The target is a DUF1937 domain-containing protein from Desulfovibrionaceae.

Target sequence: MSNGIVLVYLAAPYTHESERVRQARFLAVTEQAARGWEQGYGVYSPLTLTHEAAVRFGLPKDWAFWAAMCRATLERHHELWVLCLPGWRESVGVQAEIAIARALGLPVRYIEPESAMRCATCPYAIECYDPIARPCGWIGCPYSEGGQAK

Starting minibinder sequence: DDLLDKYEKEFKKEGLTDVEKAELFVQYLKVKVERLKKIMKKAGFENADEFVEALKEGFDAWLEIVKNQ

Predicted complex (target, then binder):
């Protein structure tokens, strides 16, 4: 490594029927990227930097179009970080990014979100309670193990 | 800024090829990351230049893929 900074590609789930969940996921990714910078990493988040522009330009939403962009940008990074917000295993984009990173031989790091961030981005948040005002009160929170209410 | 609005307007013109659209999109992204770099420098991040250049290189590599189909 020529300059000592570790360049990180940060993947996280985004797409969901609920605008509130999408907004919470966006904020969680933004916060995680900021934390990475505080730790001395150069963190790129396609969700916060590229996705909004793509929507504004009306670009195709299909993976075939985005796979090339993902591959080209991942090749310029040293690691893939996955922010494991609820739903990340089912995210087509996240799983594709993991597969590309592994094909490139990049290390993949899985980051467990803090309880408040996990609750705010929970796909069951509509049924739980207001995760912005308070974290989910479930004992043994389902996103260490899966989603359910007490 | 007006520069981002300019690229959006050019992108919406009729008759653009896929390459022309990709070029405008990359130009737009480069303006965004330059603005991010200024914010990062004001916040004291030492490696803002290296980070932004890596992103621009990735965008350009993607653009080359589109051009060479």
């Amino acid at each position: 490594m020529s300059n000592g900074i570790v360049l990180v590609y940060l993947a996280a789930p985004y797409t969901h029927e609920s605008e509130r969940v999408r907004q919470a996921r966006f904020l969680a990714v933004t916060e995680q990227a900021a934390r990475g910078w505080e730790q001395g990493y150069g963190v790129y988040s396609p969700l916060t930097l590229t996705h909004e522009a793509a929507v504004r330009f009306g670009l195709p939403k299909d993976w075939a179009f985005w796979a090339a962009m993902c591959r080209a940008t991942l090749e310029r990074h040293h690691e893939l970080w996955v922010l494991c917000l609820p739903g990340w295993r089912e995210s087509v984009g996240v799983q594709a990014e993991i597969a590309i990173a592994r094909a490139l031989g990049l290390p993949v790091r899985y980051i467990e979100p803090e309880s408040a961030m996990r609750c705010a981005t929970c796909p069951y948040a509509i049924e739980c309670y207001d995760p912005i005002a308070r974290p989910c009160g479930w004992i043994g929170c389902p996103y260490s193990e899966g989603g359910q209410a007490k | 800024d007006d520069l981002l609005d300019k690229y959006e307007k050019e992108f919406k013109k009729e008759g653009l090829t896929d390459v022309e659209k990709a070029e405008l999109f990359v130009q737009y992204l480069k303006v965004k990351v330059e603005r991010l770099k200024k914010i990062m420098k004001k916040a004291g991040f030492e490696n803002a230049d290296e980070f932004v250049e890596a992103l621009k290189e990735g965008f350009d590599a993607w653009l080359e893929i589109v051009k060479n189909q």

All structures and changes in binding described here were predicted, not measured.

In round 1, Y28E+F51K probably weakened binding severely. Binder Y28, in helix 2, had rested against target A53 and F57 and hydrogen-bonded to R56, while binder F51, in helix 3, lay among target L7, W37, G42, V43 and Y44. The variant could not be placed reliably. Charges would likely suit these mostly nonpolar sites poorly, though neither change was tested alone.

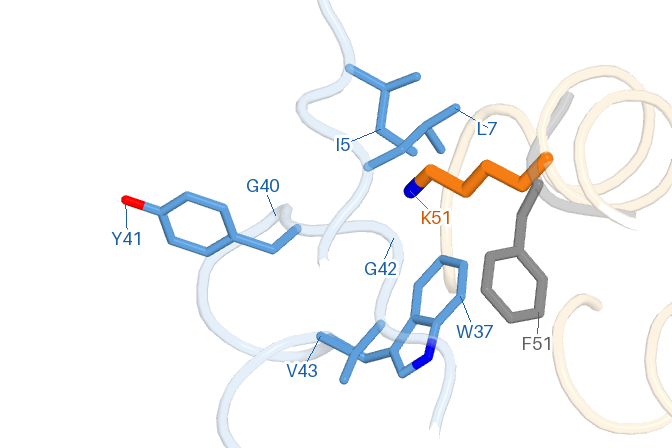
F51K laid onto the reference pose near target L7, W37 and V43, with the old side chain gray, the new one orange and target residues blue. These views use one predicted model apiece and draw its polar contacts as dashes; the text follows the consensus of the predictions, so the two can differ.

In round 2, E57R+F59W did essentially nothing to predicted binding and was not kept. Both positions are in binder helix 3. Position 57 only grazed target R76 with either charge, and the larger ring at 59 traded target T73 for L49 and M69. Binder L4 also gained contacts, with no net benefit.

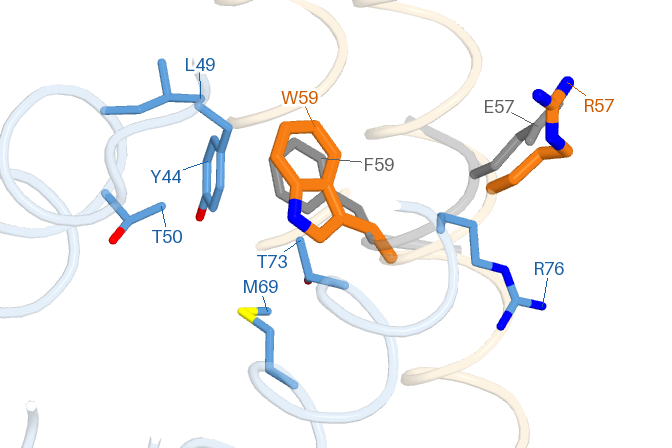
E57R+F59W with target L49, M69, T73 and R76.

With F11Y in round 3, predicted binding went up sharply, and the variant became the reference. Binder F11, in helix 1, had touched target F57 and L59. Tyrosine kept F57, left L59, and lay against R56 while hydrogen-bonding to it. Binder L4 also settled against target E52, A53 and R56. A ring with a polar tip plausibly suits this spot, where a nonpolar surface meets an arginine.

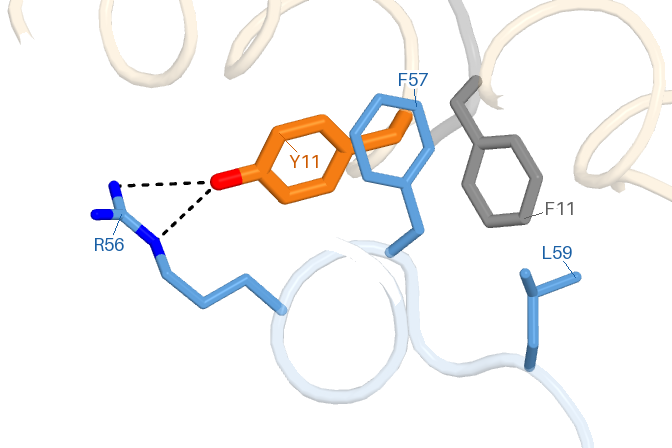
F11Y with target R56, F57 and L59.

Round 4's Y7L+F51Y was modelled as a badly compromised binder, with no dependable placement. Binder Y7, in helix 1, had leaned on target F57. Leucine may have reached it less well, or the added hydroxyl at 51 may have fitted poorly in the patch around target L7 and Y44.

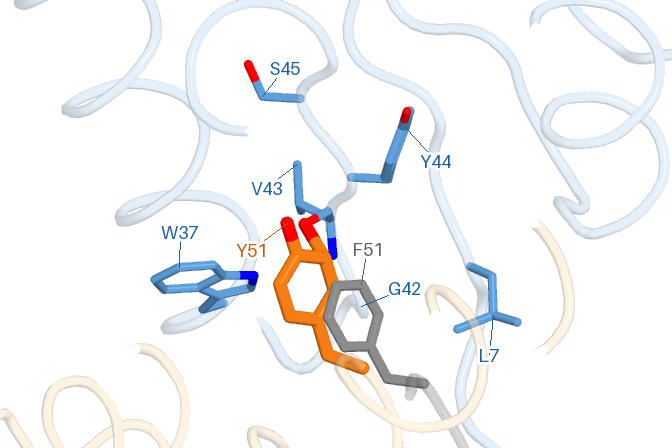
F51Y with target L7, W37, V43 and Y44.

For F25L in round 5, binding probably deteriorated greatly. Binder F25, in helix 2, had spanned target A53, A54, F57, L59 and W66, and leucine reached only F57 and L59. The hydrogen bond from binder Y11 to target R56 also disappeared. Being hydrophobic was evidently not enough here, and the site seems to need the ring's breadth.

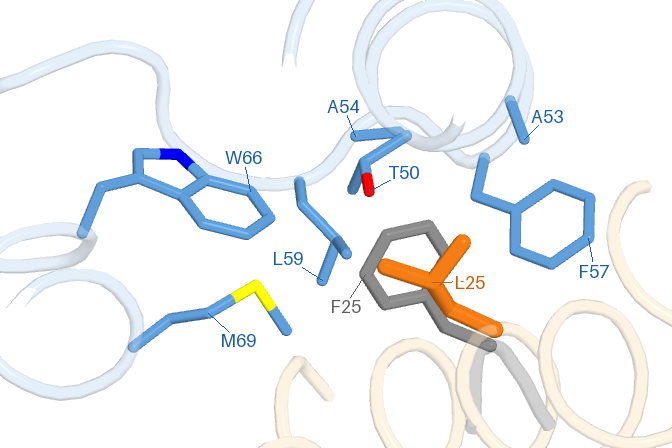
F25L with target A53, A54, F57, L59 and W66.

In round 6, F51N+W62I cut predicted binding heavily and left the pose uncertain. Binder W62, in helix 3, had covered target F65, A68 and M69. Both changes shrank large aromatic side chains, and asparagine also brought a polar amide to the F51 site, so lost nonpolar burial is a likely cause.

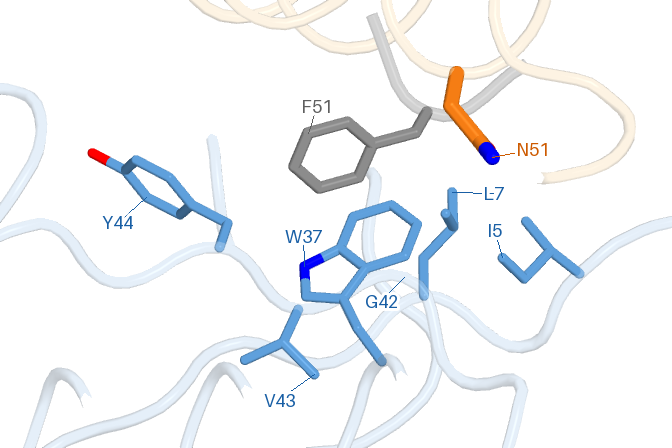
F51N laid onto the reference pose near target L7, W37, V43 and Y44.

With Y28F in round 7, predicted binding went down steeply, and no trustworthy pose emerged. In the reference, binder Y28 touched target A53 and F57 but no longer hydrogen-bonded to R56. The contacts therefore do not explain why removing its hydroxyl cost so much.

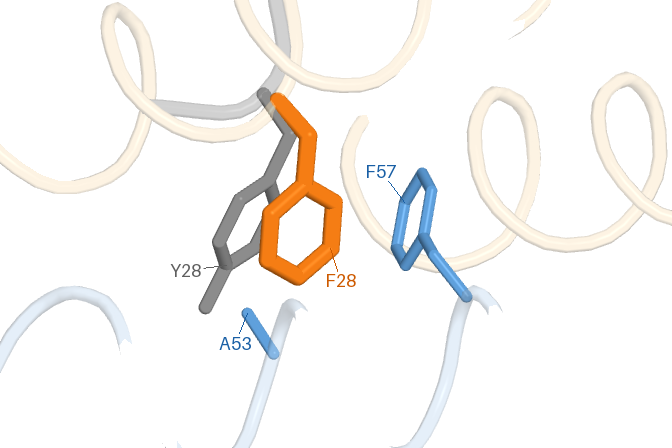
Y28F with target A53 and F57.

Round 8's V33E+W62F behaved as a much poorer binder in the prediction. Phenylalanine at 62 retained target F65, A68 and M69, and position 33, in binder helix 2, still only brushed target L49. Binder L4 lost its hold on target E52, A53 and R56. A charge beside a leucine or a smaller ring could each have hurt, but the contacts do not distinguish them.

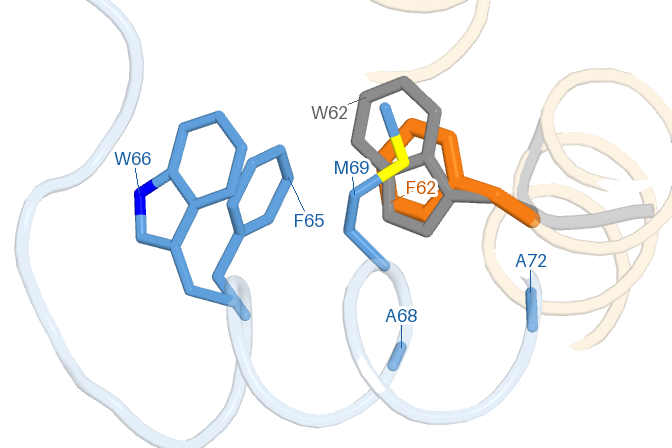
W62F with target F65, A68 and M69.

For F25M+F51R in round 9, binding probably fell a long way, and the binder's position was unresolved. The pair removed the rings facing both the target's A53 to L59 stretch and its L7 and Y44 patch. Flexible methionine may fill the first poorly, as leucine apparently did, while arginine would bring a charge into the second.

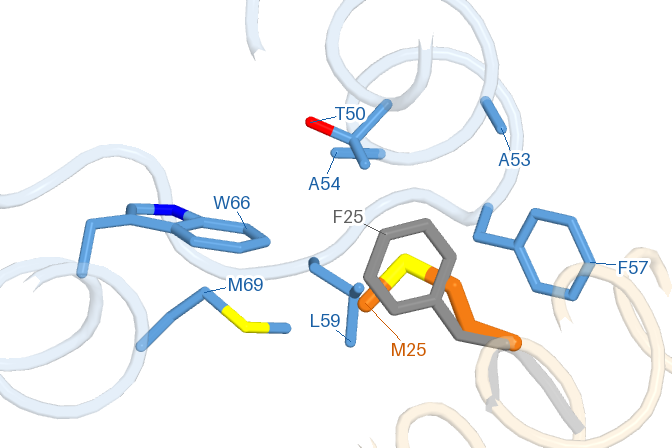
F25M laid onto the reference pose near target A53, F57, L59 and W66.

In round 10, F45Y+V66E greatly reduced predicted binding, again without a reliable pose. Binder F45, in the loop between helices 2 and 3, had rested on target W37, and binder V66, in helix 3, skimmed target F65. Each change added polarity beside an aromatic target residue, which may have been unfavorable.

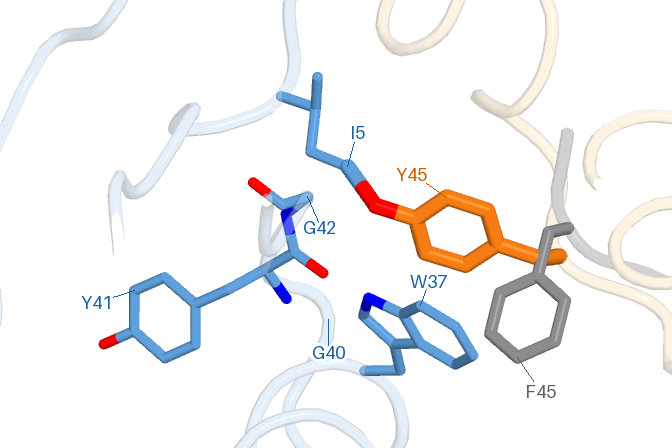
F45Y with target W37, G40, Y41 and G42.

With F45M+E57Y in round 11, predicted binding dropped far below the reference. Methionine still met target W37, and tyrosine at 57 gained both close contact and a hydrogen bond with target R76, but binder L4 lost its contacts. Methionine may be a poor substitute for a ring against W37. Whatever the cause, the new hydrogen bond did not compensate.

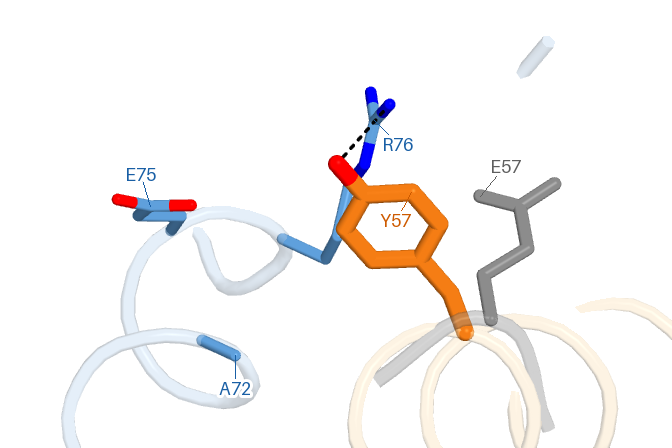
E57Y with target A72, E75 and R76.

Round 12's F51H+W62Y was predicted to be a far weaker binder. Histidine kept target L7, G42, V43 and Y44 but lost W37, and tyrosine kept target A68 and M69 but lost F65. Binder L4 again came away. The smaller, more polar ring at 51 may have covered its patch less well, though the pairing left the cause open.

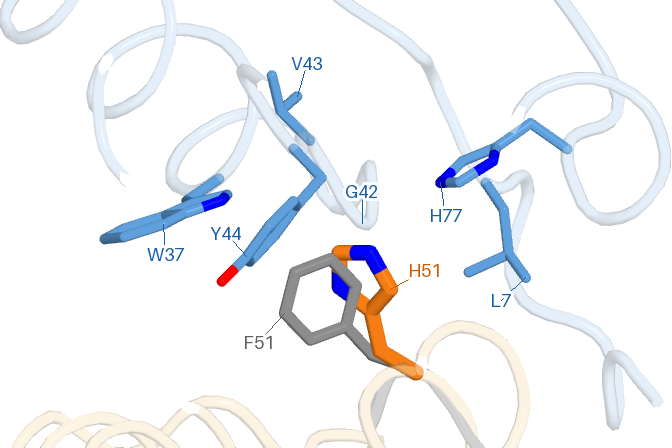
F51H with target L7, W37, V43 and Y44.

For Y28F+G58M in round 13, binding probably improved, and this became the reference. Binder G58, in helix 3, had scarcely reached target A72, T73 and R76, whereas methionine nestled against Y44, T73 and R76. Binder F28 kept target A53 but lost F57, and binder Y11 gave up target R56 for L59. Since Y28F alone had fared badly on the same reference, the comparison points to G58M, which presumably filled space that glycine left empty.

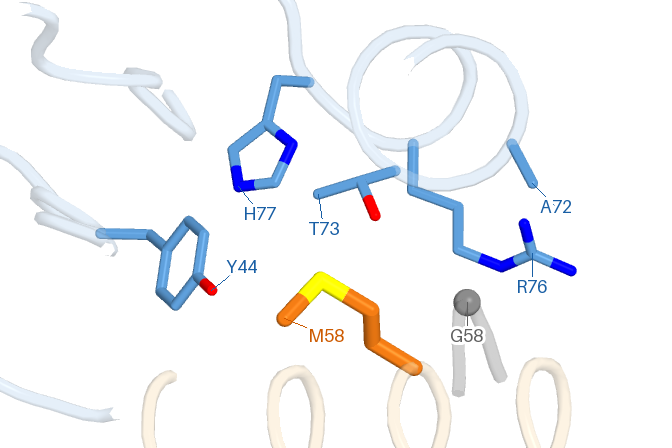
G58M with target Y44, T73, R76 and H77.

In round 14, A54I left predicted binding about where it was and was not adopted. Alanine and isoleucine at this site in binder helix 3 both touched target L7, so the extra bulk found no new partner. Elsewhere, small gains in contact came with the loss of binder E8's salt bridge to target R56.

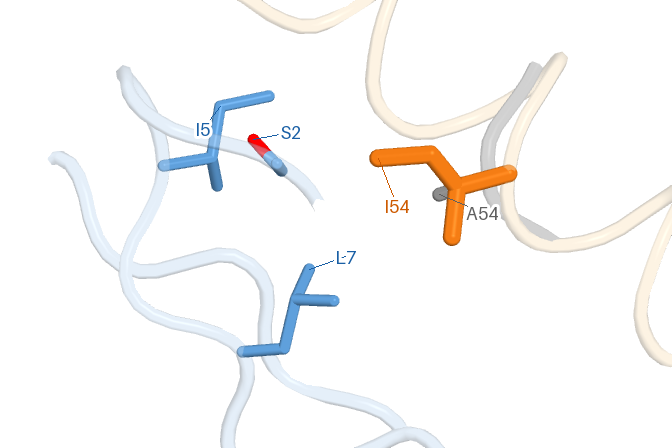
A54I with target S2, I5 and L7.

With F25Y+F28N in round 15, predicted binding went down. Tyrosine at 25 kept target A53, F57 and L59, added A54 and hydrogen-bonded to the T50 backbone. Asparagine at 28 lost target A53 and found no stable partner, and binder L4 lost contacts too. The missing ring at 28 is a plausible cause, although a cost from the hydroxyl at 25 cannot be excluded.

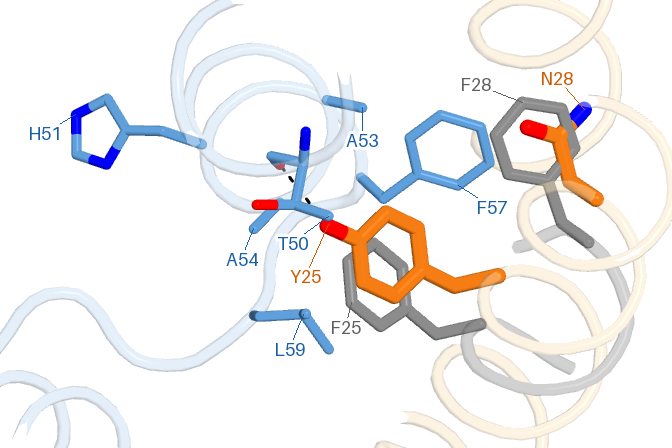
F25Y+F28N with target T50, A53, A54, F57 and L59.

Round 16's A43V+W62Y was modelled as an improved binder and was carried forward. Binder A43, in helix 2, had been only just within reach of target E38, and valine pressed against both W37 and E38. In the reference, binder W62 had shifted to target T50, M69 and T73, hydrogen-bonding to T73, while tyrosine sat against A68 and M69 instead. Binder F25 gained target W66 and M69. Better coverage of W37 may have helped, but neither change was isolated. Binder L4 lost contacts here too, so that loss alone is a poor explanation for the earlier declines.

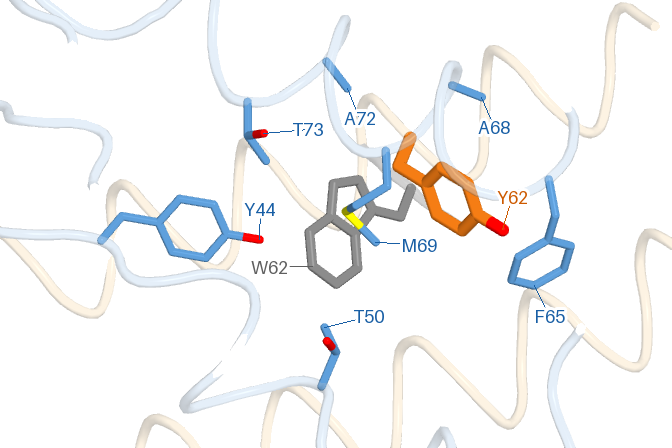
W62Y with target T50, A68, M69 and T73.

The best design overall carried F11Y+Y28F+A43V+G58M+W62Y. It was predicted to bind far better than the starting design, with a confidently modelled interface.

Final sequence: DDLLDKYEKEYKKEGLTDVEKAELFVQFLKVKVERLKKIMKKVGFENADEFVEALKEMFDAYLEIVKNQ

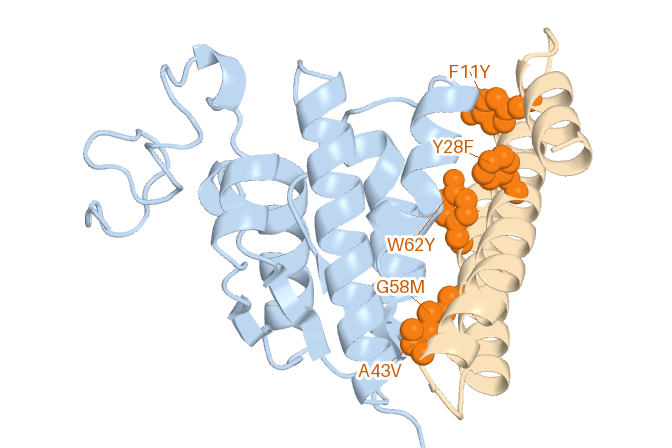
The final complex, with the target pale blue, the binder pale orange and side chains that differ from the start as orange spheres.

The predictions favor a binder that covers this target's nonpolar patches with large side chains. Around target A53, F57, L59 and W66, they favor phenylalanine at binder 25, tyrosine at 11 and a ring at 28. Y11's hydrogen bond to target R56 did not persist, so it may not be the whole reason for that gain. In the final model, binder D5 and E8 formed salt bridges with target R56, and binder K32 with target E52.

Against target L7, G42, V43 and Y44, the predictions favor phenylalanine at binder 51. Every variant replacing it fared far worse, although each carried a second change. Target W37 was best served by nonpolar cover from binder L36, M40, V43 and F45. Along helix 3, the favored residues were methionine at 58, against target T73 and R76, and an aromatic at 62, against target A68 and M69.

The predictions argue against shrinking these rings, putting charges on the nonpolar patches, or making Y28F without G58M. Extra bulk at binder 54 brought no evident benefit, and the variants that added hydrogen bonds at 25 or 57 while giving up a ring elsewhere were predicted to bind less well.